The target is a RelE/StbE family toxin from an unclassified Sphingomonas, and the sequence shown may be one domain of it. Toxins of this family typically shut down protein synthesis, many of them by cutting messenger RNA. The binder is a minibinder, a single small protein of 92 residues.

Target sequence: MARVIWCNAALEDLDRIFPFIATHGNQAARLVAERLIAFGKSLRAFPRRGGPTCAGCREMTTVPPYILRYEIEEETVFIRSIRHGARRPDQNP

Starting binder sequence: MKIIKKFPFNKEGLKEVKKFEEEMIKELGDEEFAREFKLLFRILKFFVENPELYELLKDGMEMQANPKKNDENRYLKVKIDKDKNIIITIKR

The site combines target helices with the edge of a strand. The helices offer greasy residues such as Leu11, Phe18, Ala33, Ile37 and Ala38, with charged ones among them: Glu12, Asp15, Arg30, Glu34, Lys41 and Arg44. The strand segment from Arg3 to Trp6 adds a positive charge, two aliphatic side chains and a large aromatic ring.

The starting binder meets this surface with two helices and a strand. On its second helix, Leu39, Leu40 and Ile43 lie against target Leu11, Phe46 and Phe47 reach target Phe18, and Arg42 pairs with target Asp15. On its third helix, Glu52 pairs with target Arg30, while Leu53, Leu56 and Leu57 cover target Glu34 and Ile37. On its second strand, Glu62 and Gln64 share backbone hydrogen bonds with target Trp6. All structures and all effects on binding described here are computed by a model, not measured in a laboratory.

The starting design is the first reference, and each candidate is compared with the reference of the moment. The first candidate carries N70D, in a binder loop. Asn70 hydrogen-bonds to target Glu73. Predicted binding is unchanged, so the reference stays as it is. Asp70 has no steady contact with the target. The lost hydrogen bond probably contributed little, as might be expected at the rim of an interface.

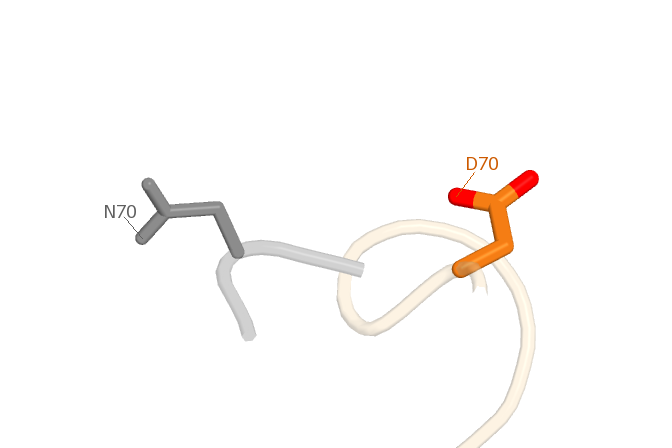
N70D, with the old side chain in gray and the new one in orange; no target residue, which would be blue, is close enough to be drawn. Dashes in these pictures mark polar contacts in a single prediction; a bond that most other predictions lack is treated as absent in the text.

The next candidate combines R42K and F47R, both on the binder's second helix. Arg42 forms a salt bridge with target Asp15, and Phe47 lies against target Phe18 and Ile37. The pair is predicted to weaken binding greatly, and the reference is kept. The model cannot settle on a reliable placement, so there are no new contacts to interpret. Lys42 keeps the positive charge, while Arg47 puts a charge where a greasy ring sat; that may be the costlier change, though the two are not separated here.

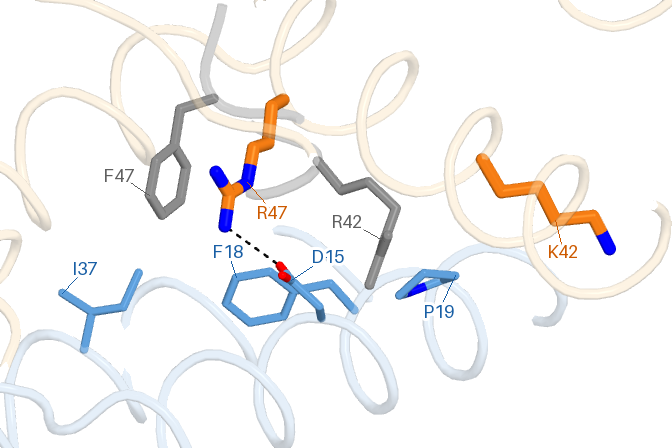
R42K and F47R, with target Asp15, Phe18, Pro19 and Ile37.

E52S and E62Y come together in the following candidate. Glu52, on the third helix, forms a salt bridge with target Arg30; Glu62, on the second strand, forms one with target Arg3 and shares backbone hydrogen bonds with target Trp6. The model sees no real change in binding, and neither edit is carried forward. Ser52 only grazes Arg30, but Tyr62 lies against Arg3 and Ile5 and keeps the backbone bonds. Tyrosine's added surface may offset the lost charge pairs in this combination.

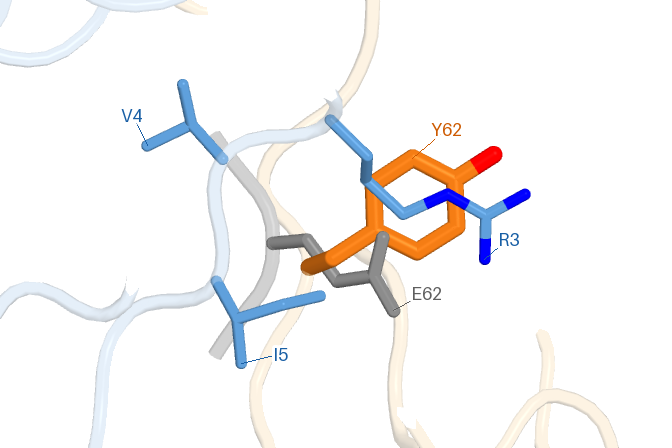
E62Y, with target Arg3, Val4 and Ile5.

Another candidate pairs K58R with M61G, both in the loop after the third helix. Lys58 makes only slight contact with target Lys41, whereas Met61 covers target Trp6. This candidate is less likely to bind, by the model, and the reference stands. Arg58 finds no steady partner, and Gly61 has only faint contact with Val4 and Trp6. Binder Asp59 gains a salt bridge with target Lys41, which does not rescue the prediction. Losing the methionine side chain over Trp6 is a plausible cause, but the edits were made together.

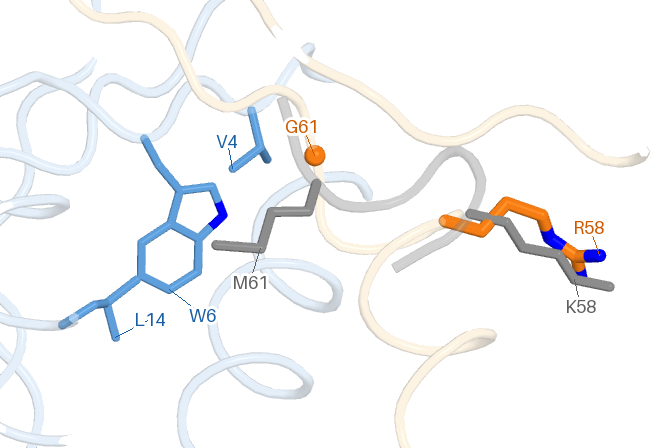
K58R and M61G, with target Val4, Trp6 and Leu14.

Now F46E is combined with E62S. Phe46 sits on the second helix against target Phe18, and Glu62 has the Arg3 salt bridge and Trp6 backbone bonds already described. The two edits are predicted to destabilize the complex severely, so both are dropped. Glu46 still touches Phe18, and Ser62 keeps the backbone bonds but loses the salt bridge. A charged side chain suits an aromatic neighbor poorly, and serine cannot replace glutamate's charge; either loss could matter.

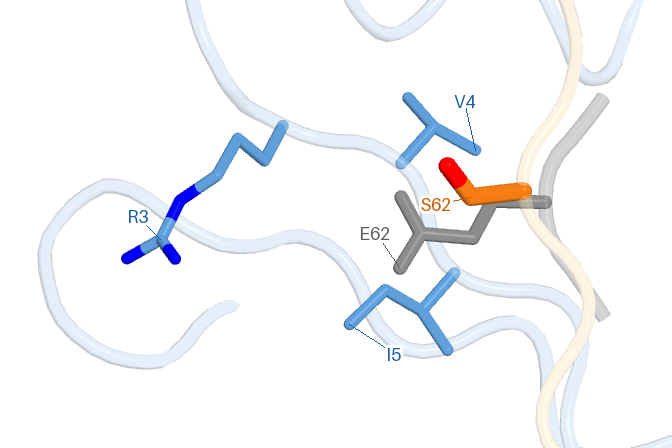
E62S, with target Arg3, Val4 and Ile5.

L56E and M63D form the next candidate. Leu56, on the third helix, rests on target Glu34, and Met63, on the second strand, rests on target Leu11. Predicted binding is sharply reduced, and the reference does not change. No dependable pose emerges, so the new contacts are unknown. Both edits swap a greasy side chain for an acid, and Glu56 would bring a negative charge toward Glu34, a likely source of repulsion. How much each edit contributes is unresolved.

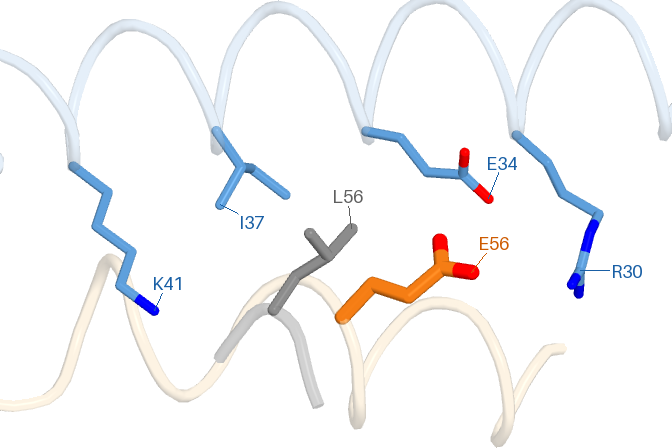
L56E, with target Arg30, Glu34, Ile37 and Lys41.

F47K is tried alone. In the reference, Phe47 lies against target Phe18 and Ile37. The edit is predicted to weaken binding by a wide margin, and phenylalanine remains. The model again gives no trustworthy placement. Lysine's charge is probably a poor match for this greasy patch, and here no second edit shares the blame.

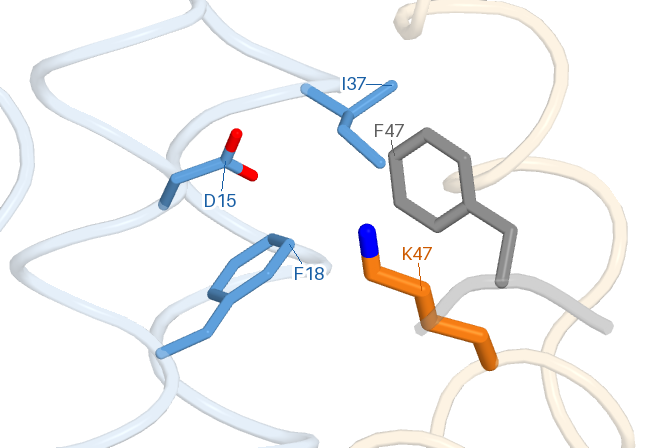
F47K, with target Asp15, Phe18 and Ile37.

L53Q and E62K are then made together. Leu53, on the third helix, touches target Glu34; Glu62 pairs with target Arg3 and holds the backbone bonds to Trp6. The candidate is far less likely to bind, by the model, and neither edit is kept. Its pose is too uncertain to read contacts from. Lys62 would set a positive charge near Arg3, where a negative one had been, so repulsion is a reasonable suspicion, with the share due to Gln53 unknown.

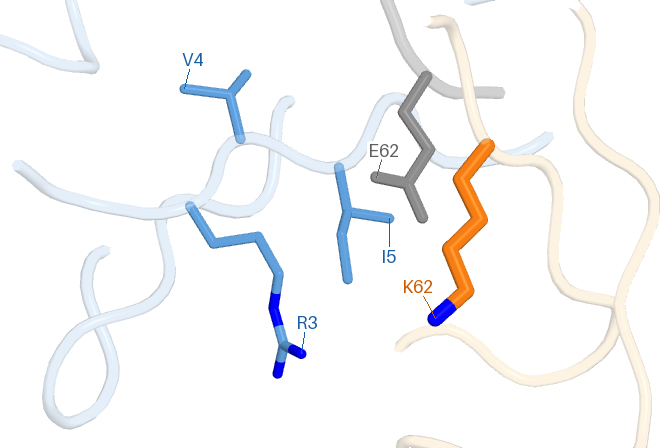
E62K, with target Arg3, Val4 and Ile5.

L57R is a single edit near the end of the third helix, where Leu57 covers target Ile37. Predicted binding is reduced, and the reference keeps its leucine. Arg57 makes no steady contact with the target. The simplest reading is that a greasy contact is lost and the long, charged replacement finds nothing to pair with.

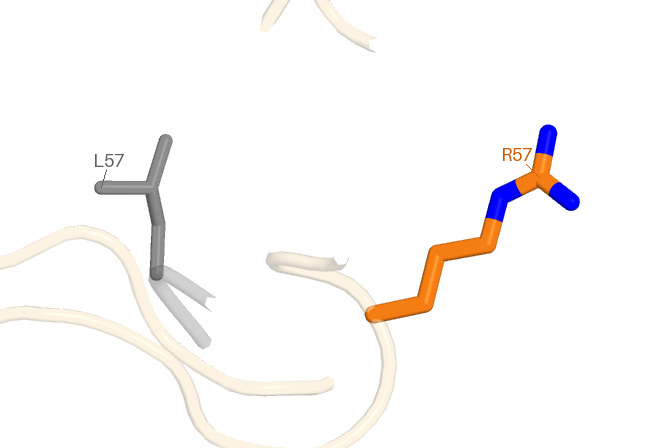
L57R, old and new side chains overlaid; no target residue is close enough to be drawn.

R42E and K58L are the next two edits. Arg42 forms the salt bridge with target Asp15, while Lys58 only brushes target Lys41. Together they are predicted to destabilize the complex strongly, and the reference is unchanged. No confident arrangement is available. Glu42 would face Asp15 with the same negative charge, which probably hurts, although K58L was not tested apart from it.

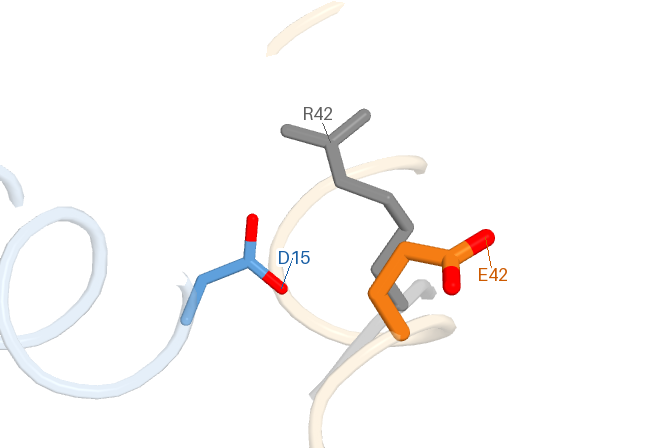
R42E, with target Asp15.

A65P changes a loop residue just after the second strand. Ala65 has only marginal contact with target Asn8. The edit is predicted to strengthen binding, and the candidate becomes the new reference, so Pro65 is carried forward. Pro65 lies against Asn8 and Leu11, and its backbone hydrogen-bonds with that of Asn8. Nearby, binder Pro67 now reaches target Phe78. Proline's larger greasy surface and its stiffness may both help hold the loop against the target.

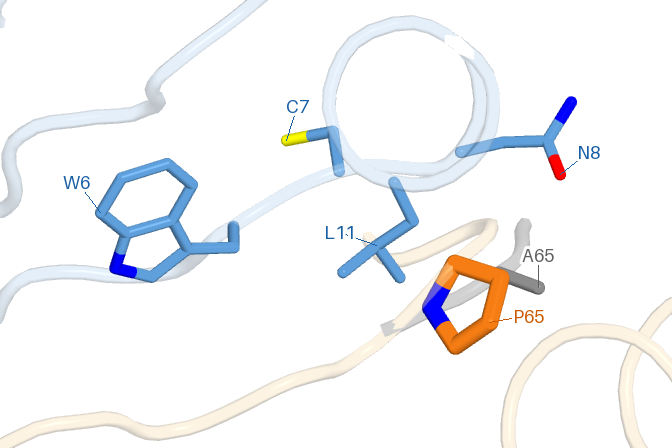
A65P, with target Trp6, Cys7, Asn8 and Leu11.

On this new reference, E62I is tested. Glu62 pairs with target Arg3, touches Ile5 and shares backbone hydrogen bonds with Trp6. Predicted binding falls steeply, and the edit is rejected. Ile62 keeps the backbone bonds and still touches Arg3, but the salt bridge is gone. Several contacts elsewhere also disappear, including that of binder Ile43 with target Leu11. Isoleucine cannot answer Arg3's charge, which probably accounts for part of the loss.

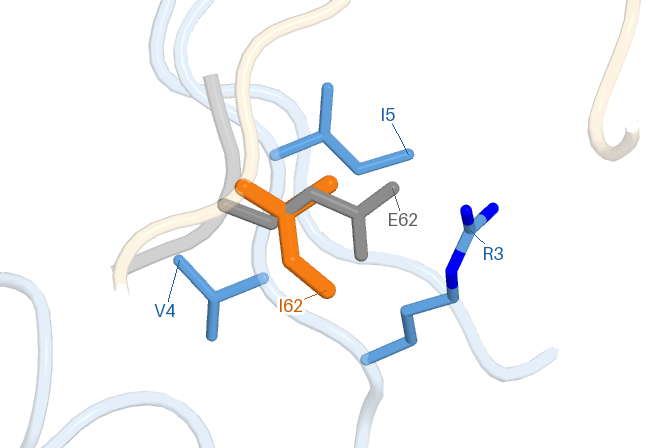
E62I, with target Arg3, Val4 and Ile5.

R42H returns to the second helix, where Arg42 touches target Asp15 and forms a salt bridge with it. The model rates binding as essentially level with the reference, which keeps its arginine. His42 makes only light contact with Asp15. Histidine is polar and can carry a positive charge, which may be why the change is tolerated.

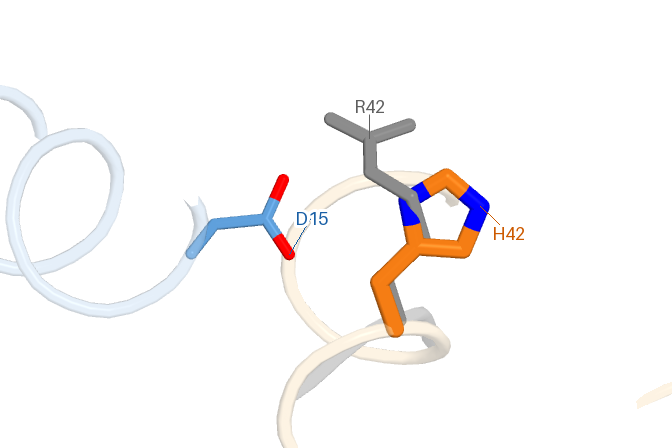
R42H, with target Asp15.

E62Y is now made alone, on the reference that carries Pro65. Glu62 offers the Arg3 salt bridge, contact with Ile5 and backbone bonds to Trp6. The edit is predicted to weaken binding greatly, and glutamate stays. Tyr62 still covers Arg3 and Ile5 and keeps the backbone bonds, yet binder Leu57 loses target Ile37. The missing charge pair may contribute, but it does not explain why tyrosine was tolerated earlier, beside E52S and without Pro65.

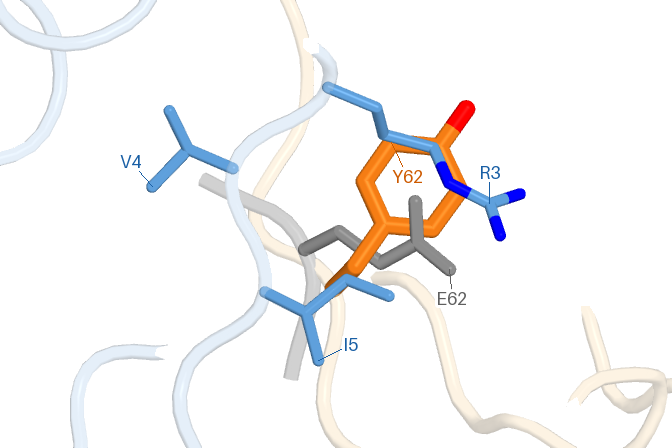
E62Y on the Pro65 reference, with target Arg3, Val4 and Ile5.

F47N places a small, uncharged polar residue where Phe47 touches target Phe18 and Ile37. The complex is predicted to be much less stable, and the reference holds. No reliable pose is found. Asparagine has no charge, so charge alone cannot be the problem at this position; the loss of a large greasy ring is the likelier one.

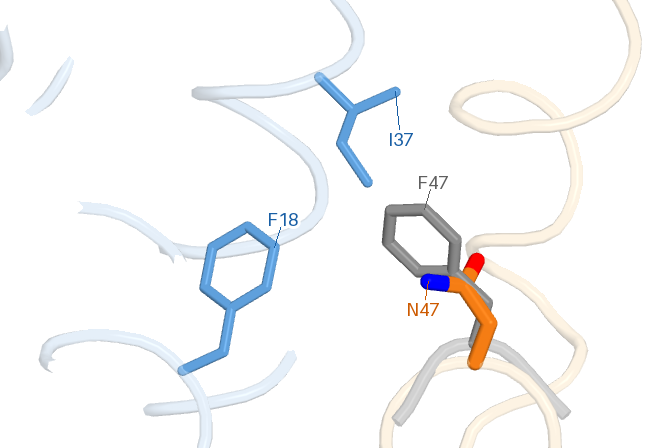
F47N, with target Phe18 and Ile37.

K69P and N70D are introduced together in the loop before the third strand. In the current reference, neither Lys69 nor Asn70 has a steady contact with the target. The pair is predicted to improve binding, and both edits join Pro65 in the new reference. Yet Pro69 and Asp70 make no steady contacts either, so the contacts do not explain the gain. A stiffer loop, thanks to proline, is one possibility. N70D alone made no difference on the starting design, but K69P has not been tested by itself.

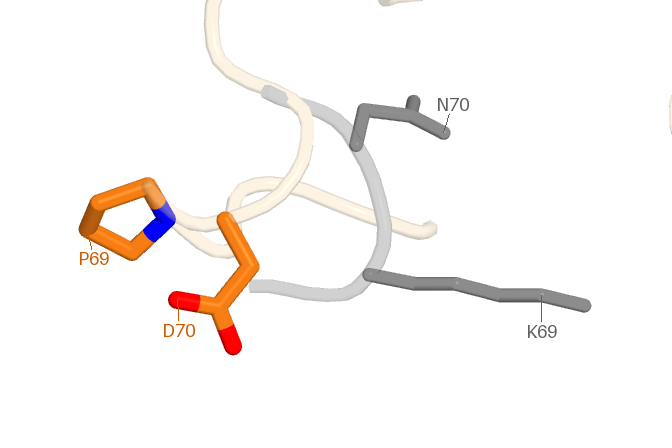
K69P and N70D, old and new side chains overlaid; no target residue is close enough to be drawn.

R42Y is made on this reference, in which Arg42 still has its salt bridge with target Asp15. Predicted binding is much reduced, and arginine is retained. Tyr42 barely reaches Asp15. His42 had similarly light contact without a penalty, so lost contact alone is not a full explanation; tyrosine's inability to carry a positive charge may be the difference.

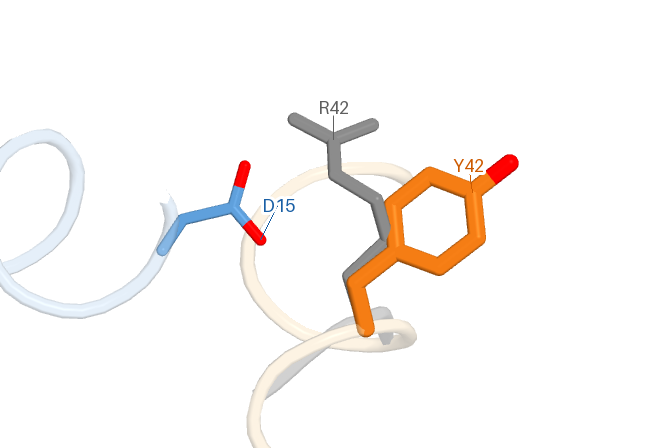
R42Y, with target Asp15.

The best design overall is therefore the starting binder with A65P, K69P and N70D, and its predicted binding is far better than that of the start.

Final binder sequence: MKIIKKFPFNKEGLKEVKKFEEEMIKELGDEEFAREFKLLFRILKFFVENPELYELLKDGMEMQPNPKPDDENRYLKVKIDKDKNIIITIKR

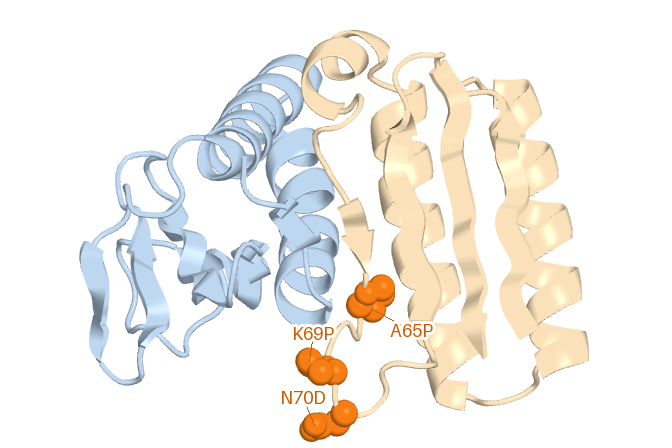
The whole final complex, with the target in pale blue, the binder in pale orange and the side chains that differ from the start as orange spheres.

What this target wants, as far as the predictions go, is a greasy core framed by matched charges. Position 47 of the binder gives the clearest lesson: it favors a large aromatic side chain near target Phe18 and Ile37, and both lysine and asparagine, each tried alone, are heavily penalized. Position 57 favors leucine over arginine against Ile37. Leucines at 53 and 56, Phe46, Met61 and Met63 also line the modelled interface, but their replacements were tested only alongside other edits, so the case for each is weaker.

Charge should complement the target. Position 42 favors arginine facing Asp15, tolerates histidine and disfavors tyrosine; an acid there is a poor prospect, though it was tried only in a pair. Position 62 favors glutamate facing Arg3, especially once Pro65 is present, while its backbone continues the pairing with Trp6. At position 65, proline is favored for its contact with Asn8 and Leu11. The benefit of Pro69 with Asp70 belongs to the pair, and its cause remains open. The predictions advise against putting charged or small polar side chains into the greasy patch around Phe18 and Ile37, and against giving up the charge partners of Asp15 and Arg3 without a tested substitute.